# Binding a DinB superfamily protein with a helical minibinder

The starting design is a 92-residue minibinder that rests three helices against a DinB superfamily protein from Actinomycetes.

Target: MADLFELRMGLYGAEAATEELTDKARSLLDEHSRRAPIVRAWALSSIPGDQPTEPGSEEELTVSELYEELPEQWRLEHPGAEPGDRRVIELRIGVYGDGLRELLDELSRLACPEPEHSSACPVPWSTNFTLPFDDHYRAYLEAHYGHLRRIMDT

Starting design: SSEEMAILQALLLFEKNSGFRKWFIKKLAKAAMADLDKAYEALEKIAKKKGFPDSFVDAIEEALEEAEGGSEDEIEEALEEAIEEFLEEYEQ

The two are predicted to dock like this:
Amino acid sequence: MADLFELRMGLYGAEAATEELTDKARSLLDEHSRRAPIVRAWALSSIPGDQPTEPGSEEELTVSELYEELPEQWRLEHPGAEPGDRRVIELRIGVYGDGLRELLDELSRLACPEPEHSSACPVPWSTNFTLPFDDHYRAYLEAHYGHLRRIMDT
Amino acid sequence: SSEEMAILQALLLFEKNSGFRKWFIKKLAKAAMADLDKAYEALEKIAKKKGFPDSFVDAIEEALEEAEGGSEDEIEEALEEAIEEFLEEYEQ
Repeated sequence: MADLFELRMGLYGAEAATEELTDKARSLLDEHSRRAPIVRAWALSSIPGDQPTEPGSEEELTVSELYEELPEQWRLEHPGAEPGDRRVIELRIGVYGDGLRELLDELSRLACPEPEHSSACPVPWSTNFTLPFDDHYRAYLEAHYGHLRRIMDT
Repeated sequence: SSEEMAILQALLLFEKNSGFRKWFIKKLAKAAMADLDKAYEALEKIAKKKGFPDSFVDAIEEALEEAEGGSEDEIEEALEEAIEEFLEEYEQ
């Protein structure tokens, strides 16, 4: 049934490409909340690569360090290409609703559209998520996204 | 459960993300050419960062052990087979 969860998505791409993907992700979430009220409310933020993933944690990694494989994937798939202004970011998406698996699948296709399978992925990506399995995860989700239960906007 | 989350995470990356899959295989095979312990260290670091289930990690370690002493290509093939077996187990 409806509850709080968080999706995280690391991306490696140029500023324009990641901004476009972020806008597409917002549109996707809006469409899900309108077309099928499985997503009741959502919030999206972007964390730059030079920021800590979890401020104050004992093993504090930057976002770039957490997703260090993404630039390596890009280099493998684009031999000899110059990276330009590519950088790592992390999108964090809080959701009050349902449909975690469908959202993860659709978000991944935004970053890497279904090619003929031989195509390199233009924006390497990686996902993670948090569900309210126990008191620890529940407390995290409530602290960051509890306000989503009160949003009745369309 | 946490095990179900870990399985879904691995399925998402290995089924839907061919770039990650290729990188993972090459990373581990290259490490295993140096020595098996380096491949295990790399695997554990990746699995911790990505939240992979222990059953997947065990399957990859077994593939690395069975392919020990092989060429880089042979190690890559063993890893690919282990990944396909994992995906087939959960493709329902």

Helix 1 lies along the target's Trp125–Thr130 strand and reaches its Leu104 and Asp105. Helix 2 meets the target helix bearing Glu72 and Leu76, while helix 3 presents lysines to target Glu59, Glu68 and Glu69. All structures and outcomes here come from a structural model and, though plausible, remain untested by experiment.

Mutations always refer to the binder. Each design is made from, and compared with, the parent: the best design so far.

## Helix 1 and the lysine contacts

What does p.Lys16His + p.Lys49Ile do?

Prediction: The pair is harmful. Binder Ile49 still touches target Leu66 but loses the salt bridge to Glu68 and the hydrogen bond to Glu65's backbone, neither of which a hydrocarbon side chain can make. His16 gives up a salt bridge to target Asp105.

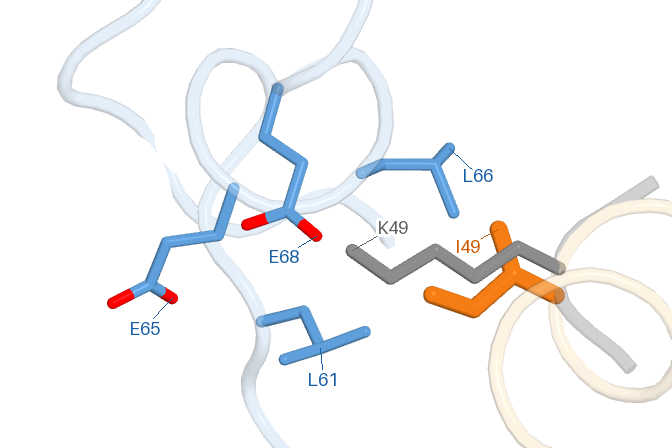
p.Lys49Ile, with the old side chain gray, the new one orange, and target Leu61, Glu65, Leu66 and Glu68 blue. Only one of the repeated predictions is pictured each time, with dashes for its possible hydrogen bonds; some don't hold up in repeat predictions, and the text doesn't count them.

How does p.Leu12Tyr + p.Lys45Asn fare?

Prediction: It is helpful, and this design becomes the parent. Binder Tyr12 keeps leucine's contact with target Leu104, adds Trp125 and Thr127, and hydrogen-bonds to Asp105 and the backbone of Leu104 and Asp105. Asn45 replaces a salt bridge to target Glu68 with a hydrogen bond. Tyrosine's ring and hydroxyl plausibly suit this partly polar site, though neither mutation is tested alone.

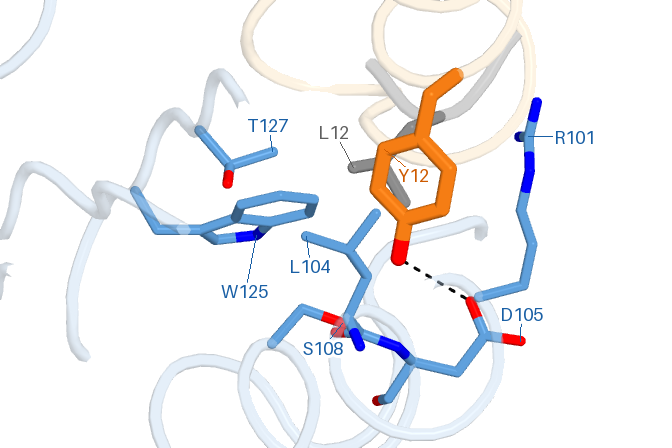
p.Leu12Tyr with target Leu104, Asp105, Trp125 and Thr127.

What follows from p.Lys27Arg + p.Lys48Arg?

Prediction: The swaps are harmless, and the parent stays. Binder Arg48 preserves the salt bridge to target Glu59. Arg27 loses the one to target Glu72, which suggests that bridge is dispensable.

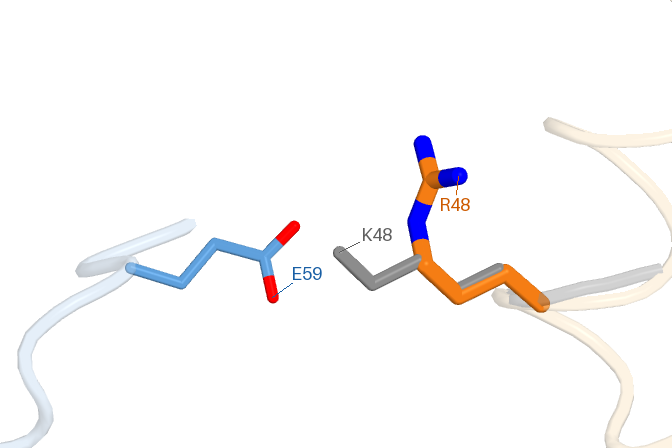
p.Lys48Arg with target Glu59.

What about p.Gln9Tyr + p.Lys50Arg?

Prediction: This combination is harmful. Binder Tyr9 still lies against the target strand but lacks glutamine's hydrogen bonds to its Thr127 and Phe129 backbone. Arg50 keeps its links to target Glu69 and Ser126 and adds Leu66 and Tyr67. The lost strand bonds may be responsible, although bonds to target Pro115 and Glu116 also disappear.

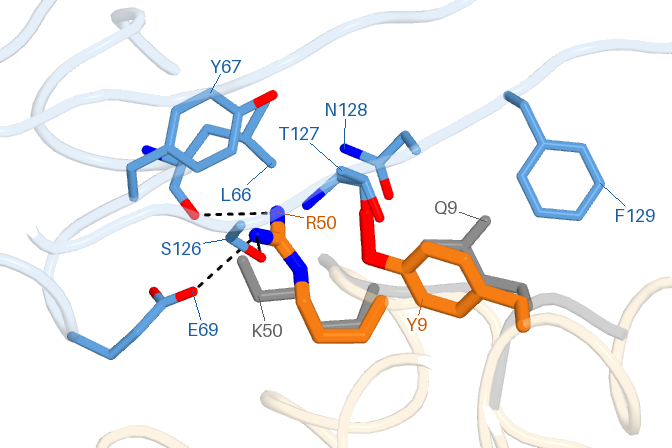
p.Gln9Tyr + p.Lys50Arg with target Glu69, Ser126, Thr127 and Phe129.

## The faces of helices 1 and 2

How does p.Tyr12Met + p.Trp23Lys compare with the parent?

Prediction: It is very harmful. Binder Met12 touches target Arg101, Leu104 and Phe129 but forfeits tyrosine's hydrogen bonds and its contact with Trp125. Lys23 keeps tryptophan's neighbours and forms a salt bridge with target Glu72, which apparently cannot make up for removing two aromatic side chains.

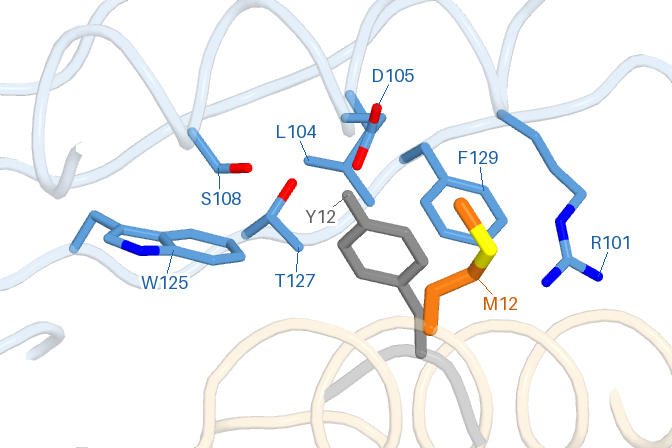
p.Tyr12Met with target Arg101, Leu104, Trp125 and Phe129.

What is the effect of p.Tyr12Glu + p.Lys26Ala?

Prediction: The effect is harmful. Binder Glu12 retains only the contact with target Leu104, and its negative charge probably sits poorly near Asp105. Ala26 no longer reaches target Leu76.

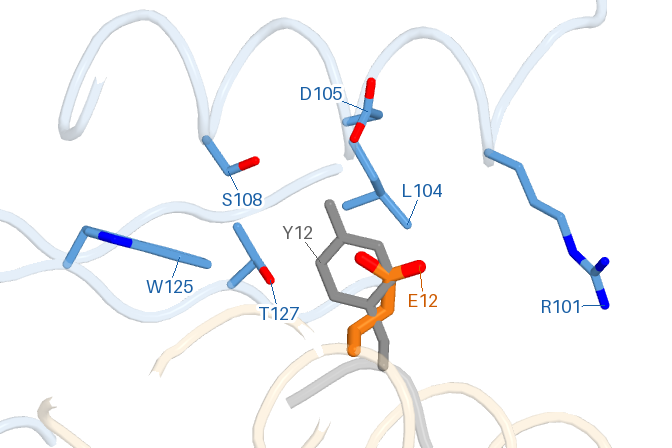
p.Tyr12Glu with target Leu104, Asp105 and Trp125.

What happens with p.Leu8Lys + p.Lys16Ser?

Prediction: These mutations are harmless but are not kept. Binder Lys8 lies against target Phe129 and Phe133 as leucine does, presumably through its hydrocarbon stem. Ser16 drops the parent's salt bridge to target Glu116 at no evident cost.

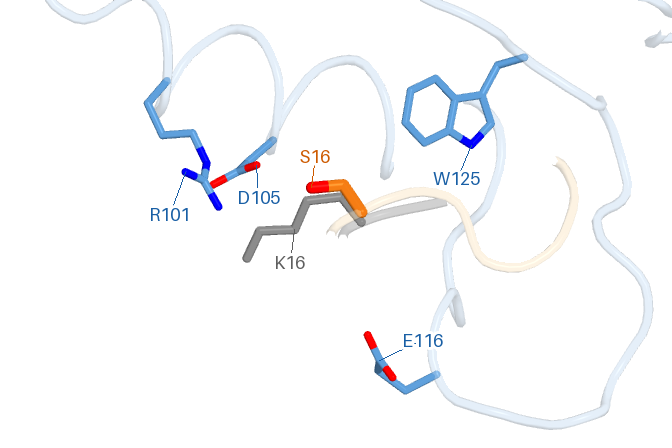
p.Lys16Ser with target Arg101, Asp105, Glu116 and Trp125.

How does p.Tyr12Ser + p.Phe20Tyr turn out?

Prediction: Together they are harmful. Binder Ser12 touches only target Leu104, so a hydroxyl seems insufficient without the ring's bulk and reach. Tyr20 rests against target Glu69 just as phenylalanine does.

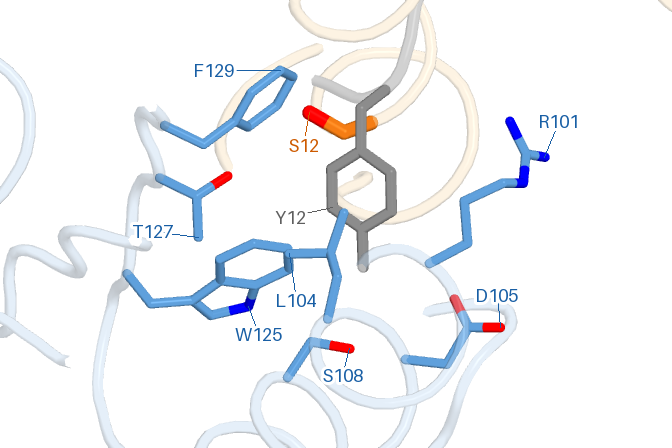
p.Tyr12Ser with target Leu104, Asp105 and Trp125.

## The target's acidic helix

What does p.Trp23His + p.Lys27His change?

Prediction: The pair is harmless, leaving the parent in place. Binder His23 loses target Leu76 but keeps Glu69, Gln73 and the hydrogen bond to Glu72, so a smaller polar ring appears adequate. His27 only grazes target Glu72, again suggesting that this salt bridge matters little.

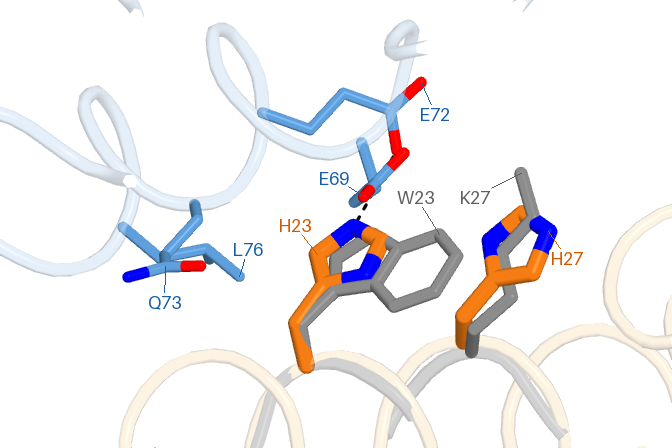
p.Trp23His + p.Lys27His with target Glu69, Glu72, Gln73 and Leu76.

And p.Lys16Ile + p.Lys49Arg?

Prediction: This pairing is harmful. Binder Ile16 trades the salt bridge to target Glu116 for contact with Trp125. Arg49 bridges target Glu68 and Glu69 but leaves Leu61 and the Glu65 backbone, while binder Asn45 loses its hydrogen bond. Lysine may fit position 49 better, though Ile16 could share the blame.

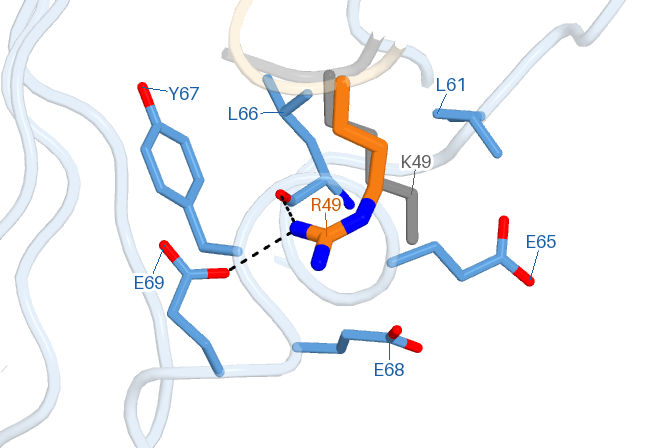
p.Lys49Arg with target Leu61, Glu65, Leu66, Glu68 and Glu69.

## The target's strand and flanking loops

What comes of p.Leu8Met + p.Gln9Asn?

Prediction: The change is helpful and is carried forward as the new parent. Binder Met8 adds target Leu131 to its contacts with Phe129 and Phe133. Asn9 keeps the hydrogen bond to the target's Phe129 backbone but loses the one to Thr127. Flexible methionine may cover this hydrophobic patch more fully, but the two contributions cannot be separated.

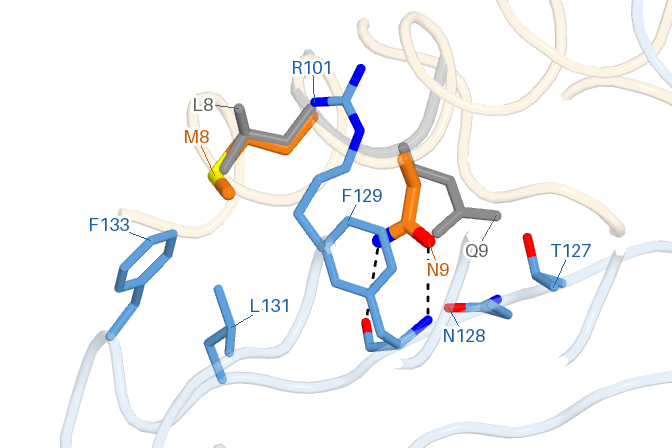
p.Leu8Met + p.Gln9Asn with target Thr127, Phe129, Leu131 and Phe133.

How does p.Glu15Lys + p.Ser18Ala fare?

Prediction: It is harmless, and the parent stands. Binder Lys15 loses the salt bridge to target Arg101. Ala18 keeps the backbone-to-backbone hydrogen bond with target Pro115, which needs no serine hydroxyl.

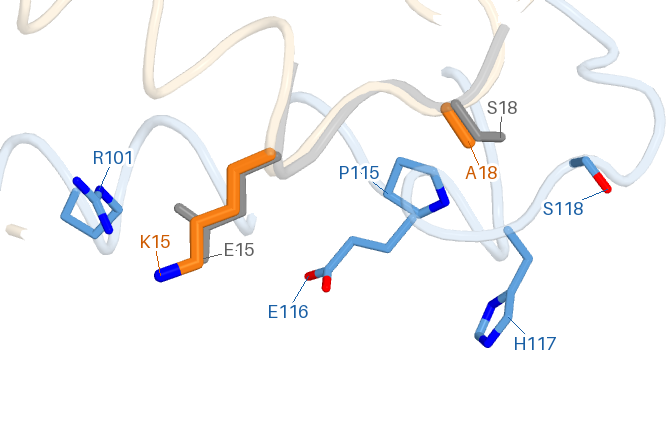
p.Glu15Lys + p.Ser18Ala with target Arg101, Pro115, Glu116 and His117.

What results from p.Lys16Asn + p.Lys26Val?

Prediction: The mutations are harmless and are not adopted. The binder loses its salt bridge to target Glu116 and position 26's contact with target Leu76. Both seem peripheral, although a new hydrogen bond from binder Ser2 to target Tyr137 may compensate.

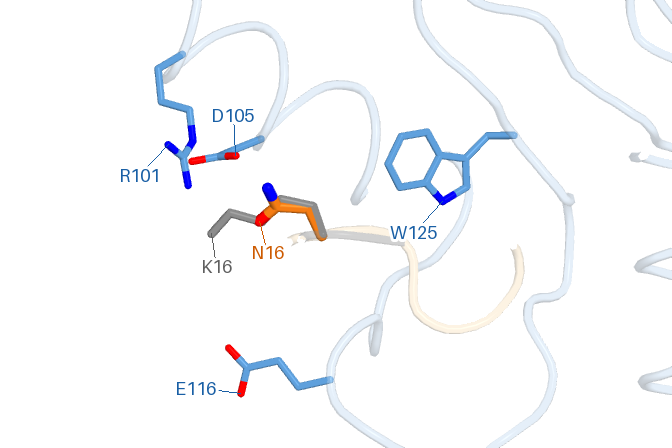
p.Lys16Asn with target Arg101, Asp105, Glu116 and Trp125.

What about p.Ser2Arg + p.Glu4Arg?

Prediction: The two arginines are harmless, and the parent is unchanged. Binder Arg2 only brushes target Tyr137, where serine sits closer, and Arg4 maintains contact with target Phe133. This end of the helix seems tolerant of charge changes.

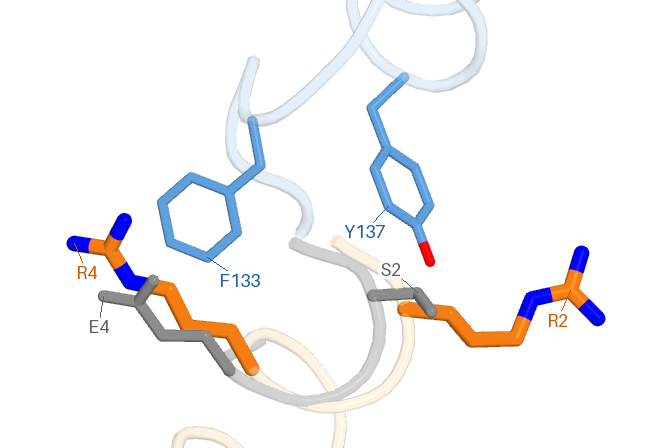
p.Ser2Arg + p.Glu4Arg with target Phe133 and Tyr137.

What does p.Asn9His + p.Phe20Asp do?

Prediction: It is severely harmful. Binder His9 loses the hydrogen bond to the target's Phe129 backbone and the contact with Asn128. Asp20 gains hydrogen bonds to target Gln73 and Ser126 but puts a negative charge beside Glu69 in place of a ring. Repulsion and looser attachment to the strand probably both contribute.

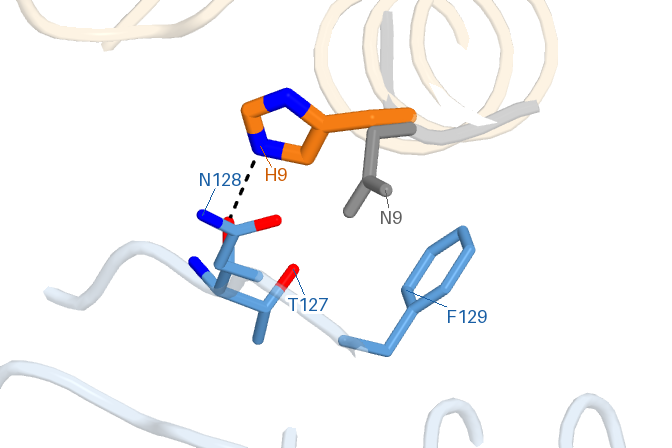
p.Asn9His with target Thr127, Asn128 and Phe129.

How does p.Leu13Met + p.Lys16Asn compare?

Prediction: This pair is harmless but does not displace the parent. Binder Met13 keeps target Ser126 and adds Trp125, perhaps offsetting the contacts that binder positions 16 and 18 lose with the target's Pro115–His117 loop.

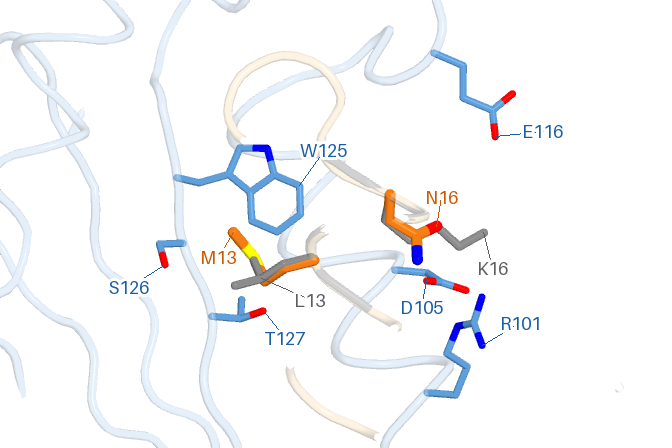
p.Leu13Met + p.Lys16Asn with target Glu116, Trp125 and Ser126.

## The whole interface

The best design carries p.Leu8Met + p.Gln9Asn + p.Leu12Tyr + p.Lys45Asn. It is predicted to be far better than the start, and its interface is modelled with confidence.

Final design: SSEEMAIMNALYLFEKNSGFRKWFIKKLAKAAMADLDKAYEALENIAKKKGFPDSFVDAIEEALEEAEGGSEDEIEEALEEAIEEFLEEYEQ

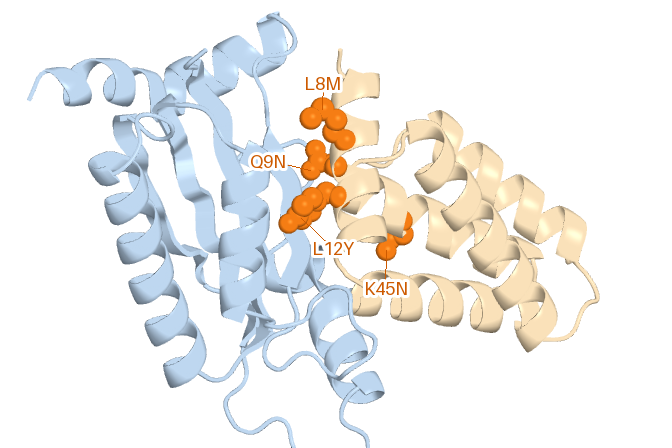
The final complex, with the target pale blue, the binder pale orange and the side chains that differ from the start as orange spheres.

Because mutations come in pairs, the role of each position is an inference. On binder helix 1, the predictions favor tyrosine at 12, packing against target Leu104 and Trp125 while hydrogen-bonding to Asp105. They also favor an amide at 9 that bonds to the target strand's backbone, and a flexible hydrophobic side chain at 8 over target Phe129, Leu131 and Phe133.

Against the target's acidic helix, they favor rings at binder positions 20 and 23 and lysines at 49 and 50, with asparagine serving at 45. Positions 2, 4, 13, 15, 16, 18, 26, 27 and 48 each tolerate at least one substitution. The changes to avoid are replacing Tyr12, putting a ring at 9, placing an acid at 20, and assuming that arginine can stand in for lysine at 49 or 50.